# Binder Substitutions at the Aspartate Kinase Interface

The target is aspartate kinase: MAPRVKLRLLDGAYGVARLHADASIPAWADGAGFLSISRTDDELSVVCRQERIPDDVQSDIGWNCLKLQGPFAFDETGIVLSVIEPLSTNDIGIFVVSTFDGDHLLVKSKDLEKTSELLADAGHSLV

The starting design, a minibinder: SELLSLREAVRAALDSAGGREIASLEVRRYPDPNAPDNKLKAEITLRYADDGERKTVIYEGDEDGFRFAKEEN

Here is the predicted structure of the unmutated complex.
Amino acid sequence: MAPRVKLRLLDGAYGVARLHADASIPAWADGAGFLSISRTDDELSVVCRQERIPDDVQSDIGWNCLKLQGPFAFDETGIVLSVIEPLSTNDIGIFVVSTFDGDHLLVKSKDLEKTSELLADAGHSLV
Amino acid sequence: SELLSLREAVRAALDSAGGREIASLEVRRYPDPNAPDNKLKAEITLRYADDGERKTVIYEGDEDGFRFAKEEN
Repeated sequence: MAPRVKLRLLDGAYGVARLHADASIPAWADGAGFLSISRTDDELSVVCRQERIPDDVQSDIGWNCLKLQGPFAFDETGIVLSVIEPLSTNDIGIFVVSTFDGDHLLVKSKDLEKTSELLADAGHSLV
Repeated sequence: SELLSLREAVRAALDSAGGREIASLEVRRYPDPNAPDNKLKAEITLRYADDGERKTVIYEGDEDGFRFAKEEN
């Protein structure tokens, strides 16, 4: 039987900002909601509430954040796949940020209604 | 234990690398699912340039600050 996942829509809209790899972690990144900062040799990438991203920072905005509600055992396979597969096979653009305590799924705001329908059809629920 | 801002916690985590070169840094700040409402985790993951191994340092707190909770390797 395929997993049935409860997802929670977080408040607000999100953006993905790209800064130079050597940039300092910006003060504007910290605030309400989910925050993800990743630094590699190529860039400093920030995922946060979009209203905090300055207008002059290169960014991709208009995302909604869905938290996959646990608990899930570490050895429980297919949880994330069961959520993203119905979206990917229906051409919904997404990305996932994993943490120790779970996963956050980001979808474009324009696709949120269709995402909800697809997740429900797969046996999941959006709360 | 000392209350730290998010940026101070990141600095402390980087200092804990003992001078090793870091290939990547990831910071995740999110509501703590195992704690009362308004509690937050700050998860800081370092990946070392020399061997590709990673270390994750977890801080716990709220909007007023974070305290060190644990380290995972």

Every structure and every effect described here was computed by a structural model; the effects are likely, but none has been verified by experiment.

## A23N

The first candidate replaced the small, nonpolar A23 on the binder's first strand with a polar asparagine. A23N is predicted to diminish binding by a large margin, so the starting design remained the current lead.

In the lead, A23 sat at the edge of the interface, only brushing the target's R39, T40 and D41. N23 made the same slight contacts with the same three residues. The listed contacts therefore do not explain the size of the drop, and the cause is best left open.

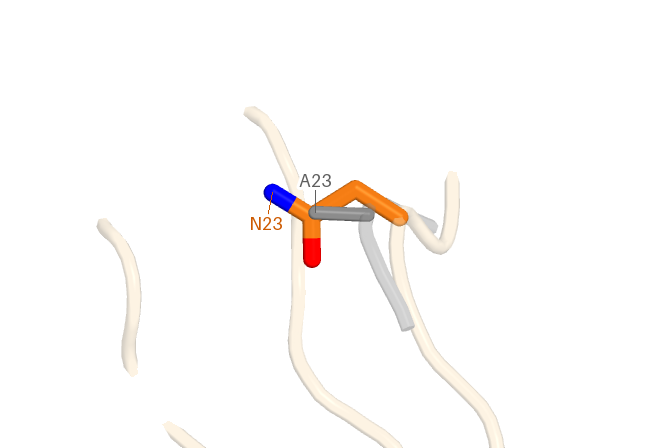
Close-up of A23N, with the old side chain in gray and the new one in orange; the target's residues would be blue, but none is close enough to be drawn. The close-ups each come from a single predicted structure, whose polar contacts are dashed; a bond that most other predictions lack is treated as absent in the text.

## A23Y

The next candidate put a large aromatic side chain at the same place. A23Y, too, is much less likely to bind than the current lead, by the model, and it was not carried forward.

Y23 did no more than A23 had done, grazing the target's R39, T40 and D41. Changes appeared elsewhere: the binder's K70 came to rest against the target's F100, while the binder's R29 lost its side-chain hydrogen bond to the backbone of the target's G33. That lost bond may have contributed to the poor result, though the model does not show that it was the cause.

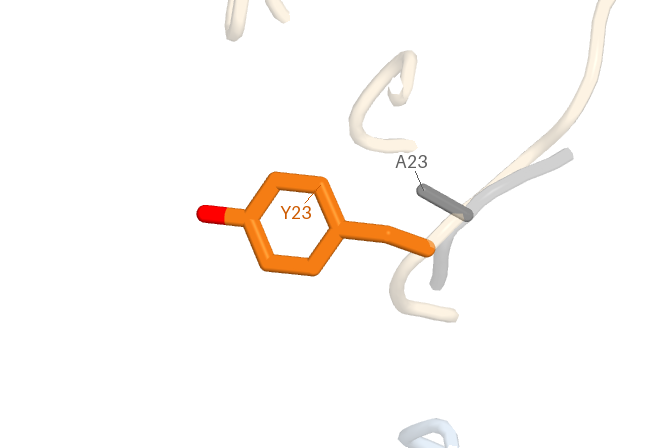
Close-up of A23Y; no target residue is close enough to be drawn.

## L25W

This substitution changed L25, also on the binder's first strand, to tryptophan. L25W outperforms the starting design in silico, and it became the current lead.

L25 had paired with the target's R39 through a backbone-to-backbone hydrogen bond, with no notable side-chain contact. W25 kept that pairing and added a broad contact surface, its side chain lying against the target's I25, I37, R39 and L44. The binder's R28 lost a hydrogen bond to the backbone of the target's I37 along the way. A likely reason for the gain is that a large aromatic ring can cover a mostly greasy patch that leucine left largely untouched.

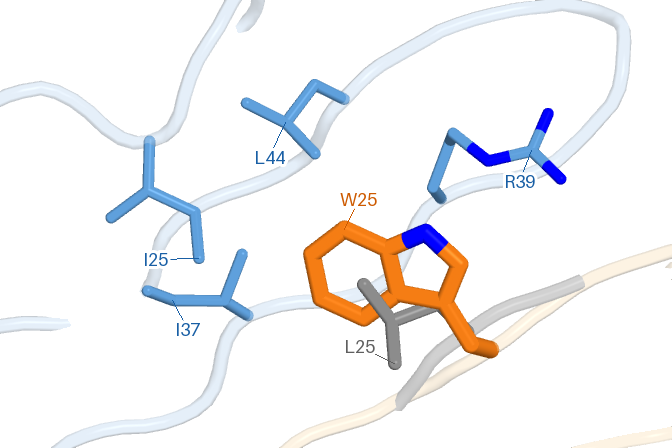
Close-up of L25W, with the target's I25, I37, R39 and L44 drawn.

## R29F

Here the charged R29, in the middle of the binder's first strand, became phenylalanine. The substitution is predicted to be strongly deleterious, and the W25 design stayed in the lead.

R29 had been doing several jobs at once. Its side chain formed a salt bridge with the target's D30, hydrogen-bonded to the backbone of the target's G31 and G33, and rested against the target's L35; its own backbone paired with L35 as well. With F29, the model could not place the binder on the target with confidence, so no new contacts can be read. Phenylalanine is large enough to fill space but carries no charge to answer D30, which probably mattered here.

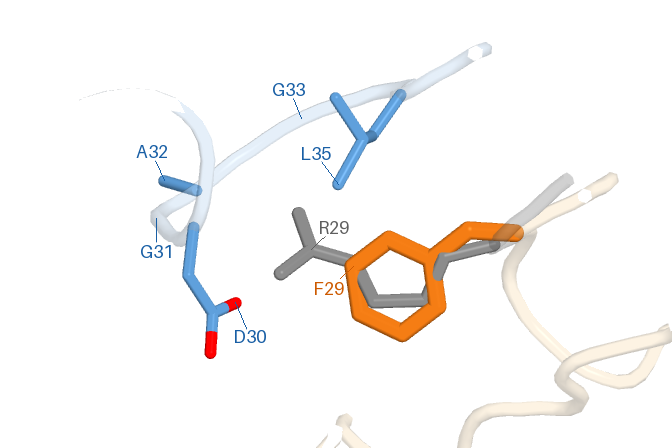
Close-up of R29F, laid onto the earlier design's pose, with the target's D30, G31, A32, G33 and L35 drawn.

## I58L

This candidate exchanged one greasy side chain for another of the same size, on the binder's third strand. I58L is predicted to be neutral, and the current lead was kept.

I58 had no steady contact with the target. L58 did pick one up, settling against the target's F100, yet the prediction hardly moved. One extra contact between nonpolar groups, at a spot already lined by other binder residues, was apparently not worth much.

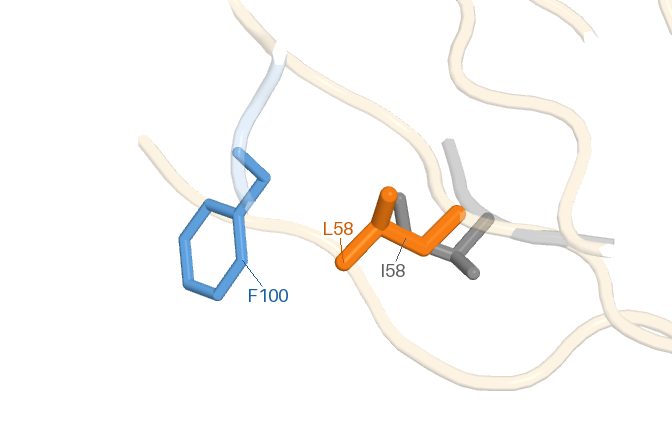
Close-up of I58L, with the target's F100 drawn.

## V27K, Y30R and E43R

Three substitutions arrived together, each placing a positive charge at the interface: V27K and Y30R on the first strand, and E43R on the second. The combination is predicted to bind far worse than the current lead, which was retained.

In the lead, V27 paired with the target's I37 by backbone hydrogen bonds and also touched it with its side chain. Y30 lay against the target's F34, T99 and D101 and hydrogen-bonded to D101. E43 contacted the target's T99 and F100, with a side-chain hydrogen bond to the backbone of F100. No reliable pose came back for the triple variant. Putting a charged lysine beside the nonpolar I37 is a plausible problem, but the three effects cannot be separated.

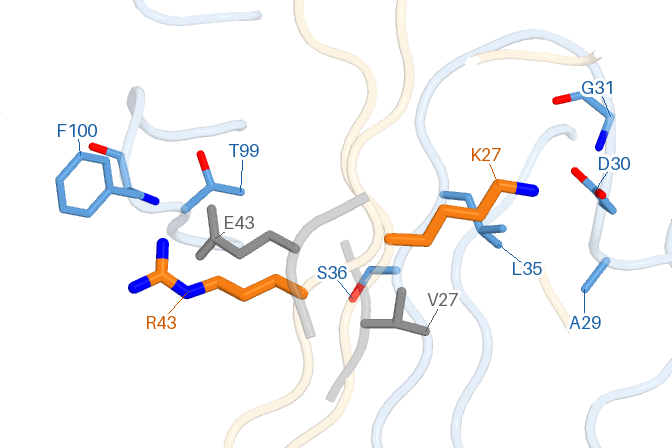
Close-up of V27K and E43R, laid onto the earlier design's pose, with the target's A29, D30, G31, L35, S36, T99 and F100 drawn.

## A23Y, beside W25

Tyrosine returned to position 23, this time in a design that already carried W25 two positions along the strand. Now A23Y is predicted to be neutral, neither helping nor hurting noticeably, and the lead did not change.

As before, both A23 and Y23 merely skimmed the target's R39, T40 and D41. What differed from the earlier test was the background: the same substitution that looked very harmful beside L25 was tolerated beside W25. The contacts do not reveal why, but the comparison shows that a substitution's predicted effect belongs to the design it is made in, not to the residue alone.

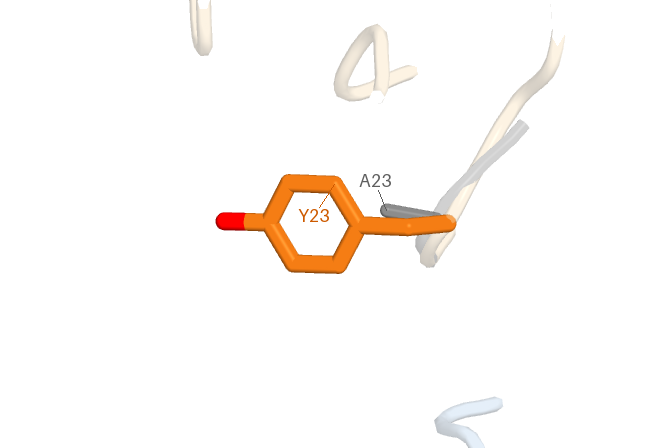
Close-up of A23Y in the W25 design; no target residue is close enough to be drawn.

## I22Q, Y30K and E43Q

This candidate combined I22Q, in the loop leading into the first strand, with Y30K on that strand and E43Q on the second. Together they are much less likely to bind, by the model, and the current lead held its place.

I22 had used its backbone to hydrogen-bond to the target's R39. Y30 and E43 had the roles described above, around the target's F34, T99, F100 and D101. Again the model offered no trustworthy arrangement of the complex. Lysine could still attract the negative D101, but it lacks the aromatic ring that Y30 laid against F34 and T99, which may be part of the loss. How much each substitution contributed is unknown.

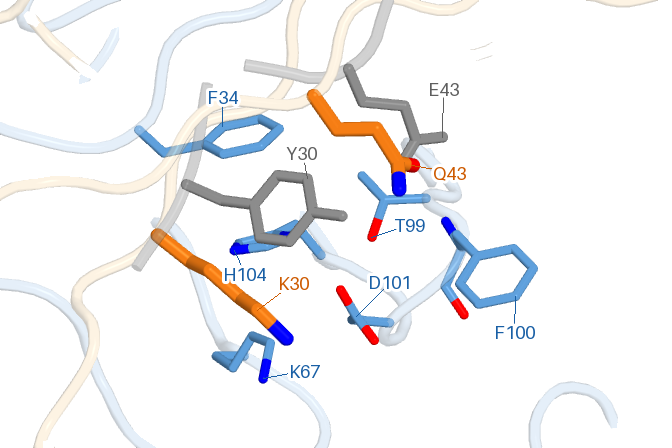
Close-up of Y30K and E43Q, laid onto the earlier design's pose, with the target's F34, K67, T99, F100, D101 and H104 drawn.

## E43L

Position 43 was then changed alone, from a negatively charged glutamate to a nonpolar leucine. E43L performs about as well as the current lead in silico, and it was not carried forward.

The contacts shifted more than the outcome did. E43 had touched the target's T99 and F100 and hydrogen-bonded to the backbone of F100; L43 gave up the hydrogen bond and the T99 contact but still lay against F100. Greasy contact with the aromatic F100 may have made up for the lost polar interaction.

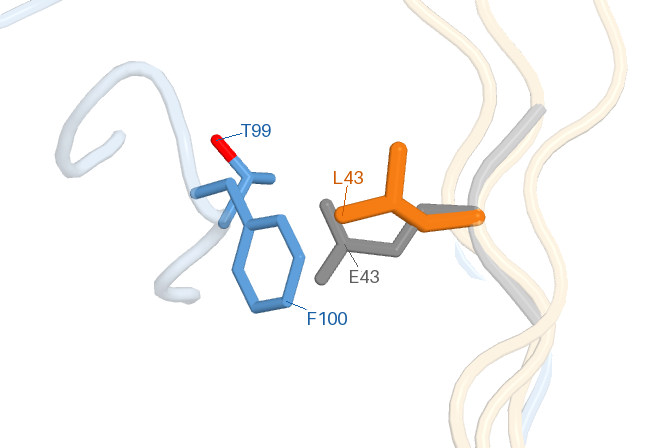
Close-up of E43L, with the target's T99 and F100 drawn.

## R7K, S24P and R29E

Three substitutions were made at once: R7K on the binder's first helix, and S24P and R29E on its first strand. This candidate is predicted to bind far worse, and the lead stayed as it was.

R7 had hydrogen-bonded through its side chain to the backbone of the target's I25, while also touching I25 and A27. S24 had rested against the target's T40, and R29 had its salt bridge with the target's D30. The variant gave no dependable pose. R29E replaces a positive charge with a negative one facing the negative D30, so repulsion is a reasonable suspect, although the other two substitutions may share the blame.

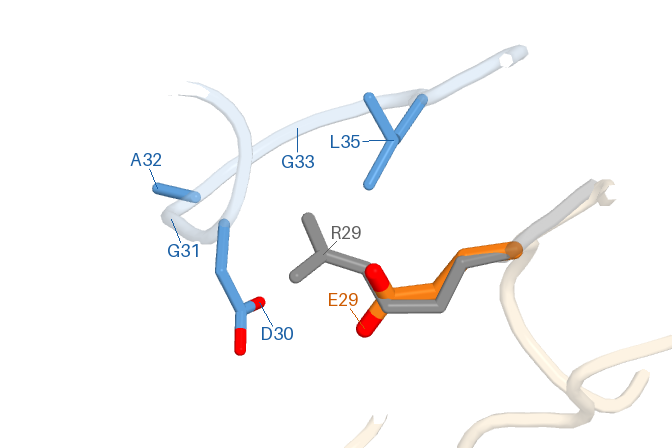
Close-up of R29E, laid onto the earlier design's pose, with the target's D30, G31, A32, G33 and L35 drawn.

## V27L

This substitution lengthened a nonpolar side chain in the middle of the first strand. V27L is predicted to boost binding, and the design carrying both W25 and L27 became the current lead.

V27 and L27 made the same kinds of contact: backbone hydrogen bonds with the target's I37, and side-chain contact with that same residue. Nothing new appeared. The gain may come from leucine's slightly larger nonpolar surface against I37, but the contacts alone do not prove it.

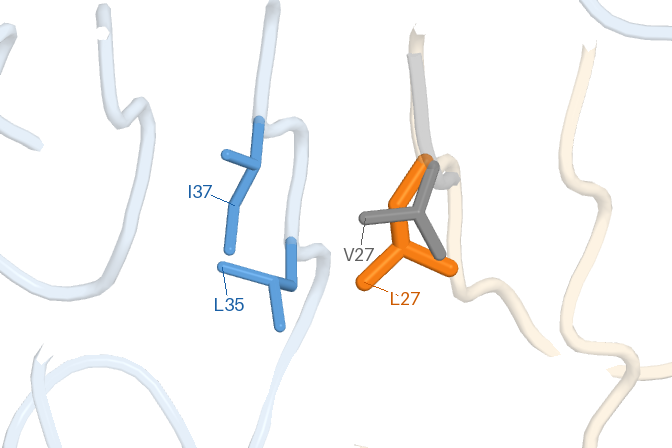
Close-up of V27L, with the target's L35 and I37 drawn.

## R29A

Arginine 29 was next cut back to alanine. R29A greatly underperforms the current lead in silico, and the lead was unchanged.

This time the model did return a pose, which makes the comparison informative. A29 kept the backbone pairing with the target's L35 and still touched that residue. Gone were the salt bridge with the target's D30 and the side-chain hydrogen bonds to the backbone of G31 and G33. R29 had also sat near the target's positively charged R52, an unfavorable neighbor, yet escaping it brought no net benefit. The lost polar and charged contacts are the likeliest reason for the drop.

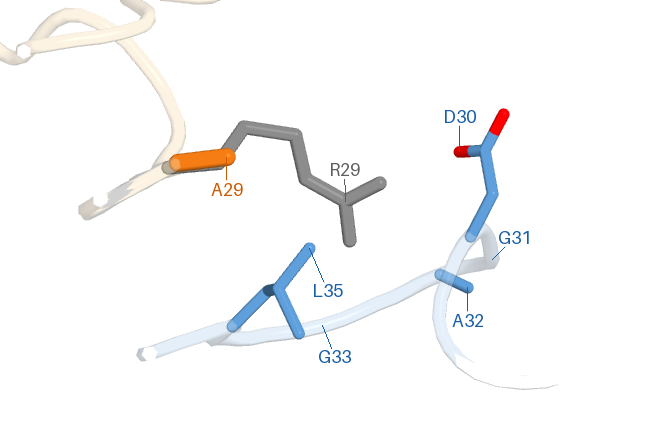
Close-up of R29A, with the target's D30, G31, A32, G33 and L35 drawn.

## R28N, E43D and E72V

This candidate joined R28N on the first strand, E43D on the second and E72V on the fourth. The trio is predicted to be beneficial, and all three substitutions entered the current lead.

R28 had lain against the target's S36, V97 and T99; the shorter N28 hydrogen-bonded to S36 and kept its contact with T99. D43 preserved both the side-chain hydrogen bond to the backbone of the target's F100 and the contact with that ring, but no longer touched T99. V72 stayed against F100, as E72 had, and the binder's K70 joined it there. Replacing a charged side chain with a nonpolar one beside F100 could have helped, but the gain belongs to the set, not to any one member.

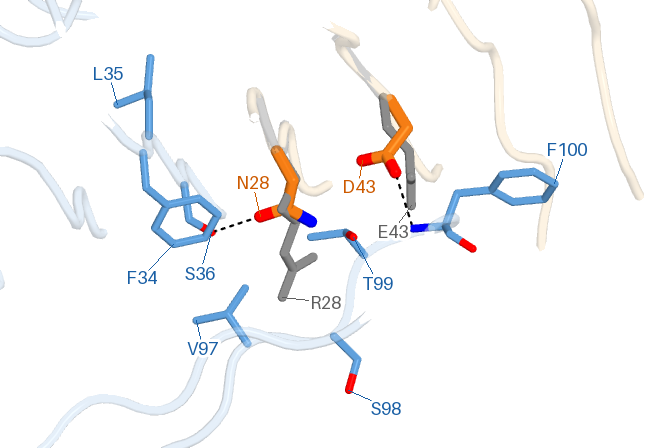
Close-up of R28N and E43D, with the target's F34, L35, S36, V97, S98, T99 and F100 drawn.

## A23K

Position 23 came up again, now with a long, positively charged lysine. A23K is predicted to make no real difference, and the current lead was kept.

K23 touched the target's R39, T40 and D41 as lightly as A23 did. Lysine could in principle attract D41 and repel R39, but no firm contact with either was seen, which fits the flat result.

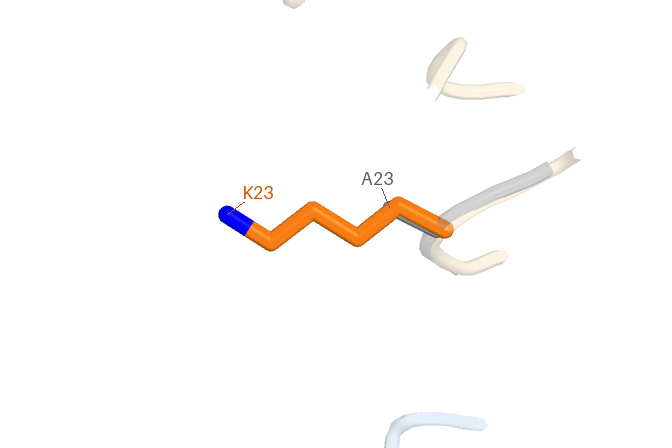
Close-up of A23K; no target residue is close enough to be drawn.

## R7Q, S24E and K41N

Here R7Q on the first helix was combined with S24E on the first strand and K41N on the second. The candidate is much less likely to bind than the current lead, by the model, and was dropped.

Q7 touched the target's I25 but lost the side-chain hydrogen bond that R7 had made to its backbone. E24 stayed against the target's T40, as S24 had. N41 hydrogen-bonded to the target's D101, where K41 had formed a salt bridge. The binder's D43 also lost its contact with the F100 side chain. Two positive charges were removed and a negative one added, which may suit the acidic D101 poorly, but the separate contributions remain unresolved.

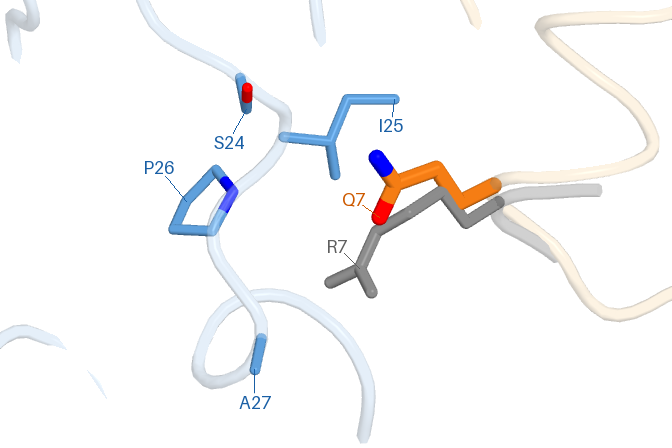
Close-up of R7Q, with the target's S24, I25, P26 and A27 drawn.

## L6A

A single leucine on the first helix was trimmed to alanine. L6A is predicted to bind worse, a plain loss though not among the largest, and the lead remained in place.

L6 had made only light contact with the target's D30 and L35, and A6 made no steady contact at all. The neighboring R7 gained contact with the target's A27, which did not rescue the prediction. Loss of nonpolar bulk near L35 is a modest but sensible explanation.

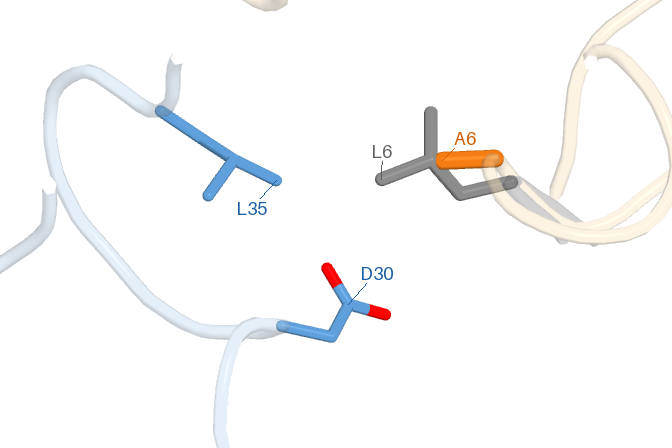
Close-up of L6A, with the target's D30 and L35 drawn.

## R29H

Histidine, a ring that can carry a positive charge but often does not, was placed at position 29. R29H is predicted to be severely deleterious, leaving the current lead untouched.

H29 kept the backbone pairing with the target's L35 and the contact with its side chain. Like A29, it lost the salt bridge with the target's D30 and the hydrogen bonds to the backbone of G31 and G33. Histidine's shorter reach and weaker positive character probably make it a poor stand-in for arginine.

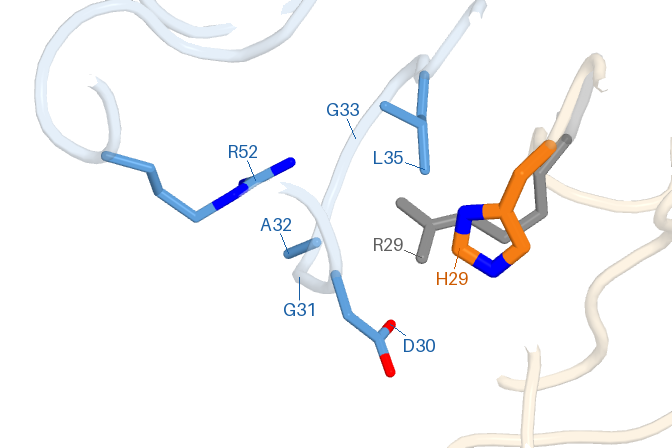
Close-up of R29H, with the target's D30, G31, A32, G33, L35 and R52 drawn.

## W25L

The last candidate returned tryptophan 25 to the original leucine, with all the later substitutions in place. W25L is predicted to diminish binding severely, so W25 stayed.

L25 held on to the backbone pairing with the target's R39 but gave up the side-chain contacts with I25, I37, R39 and L44. The binder's E26 also lost its contact with the target's S38. The likely reason mirrors the earlier result at this position: leucine offers too little surface to cover the patch.

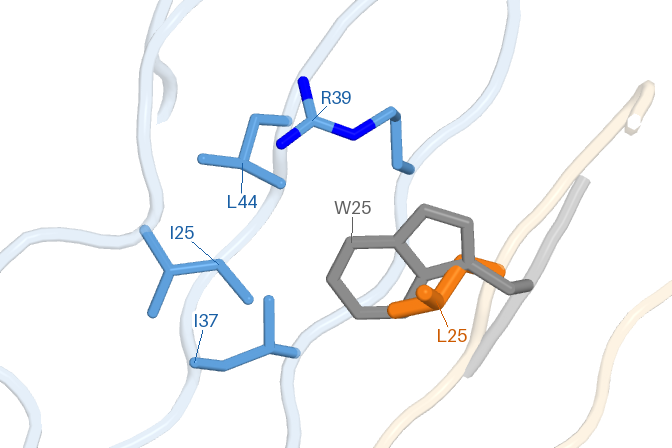
Close-up of W25L, with the target's I25, I37, R39 and L44 drawn.

## The final design

The best design overall carries L25W, V27L, R28N, E43D and E72V, and is predicted to bind far better than the starting design: SELLSLREAVRAALDSAGGREIASWELNRYPDPNAPDNKLKADITLRYADDGERKTVIYEGDEDGFRFAKEVN

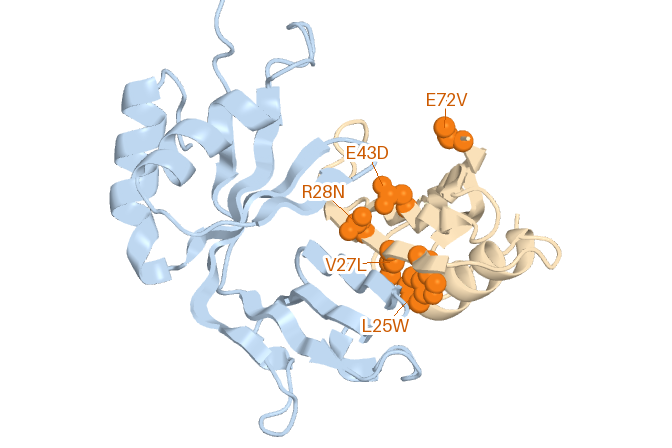
The whole final complex, with the target in pale blue, the binder in pale orange and the side chains that differ from the start shown as orange spheres.

## What this target wants from a binder

The predictions favor a binder whose first strand carries most of the interface. At position 25 they favor a broad aromatic side chain: tryptophan beat leucine in both directions, covering the target's I25, I37, R39 and L44. At position 27, beside the target's I37, leucine was favored over valine; lysine there was tested only within a failing trio.

Position 29 calls for arginine. Phenylalanine, alanine and histidine each brought a large predicted loss on their own, and glutamate appeared in a combination that also failed. The consistent reading is that the target's D30 and the nearby backbone of G31 and G33 want a long, positively charged partner.

Around the target's F100, the needs are looser. Position 43 accepted glutamate or leucine about equally, and aspartate came in with a favorable trio, as did asparagine at 28 and valine at 72. Isoleucine and leucine were interchangeable at 58. Tyrosine 30 and lysine 41, both near the target's D101, are best kept, though their replacements were only tried in groups. The same caution applies to arginine 7 and serine 24.

On the helix, leucine 6 is favored over alanine despite its light contact. Position 23 is a poor place to look for gains: tyrosine and lysine were neutral once W25 was present, while asparagine and tyrosine looked harmful before it. Above all, the predictions advise against giving up the charge at 29 or the aromatic surface at 25, and they suggest retesting a substitution when its surroundings change.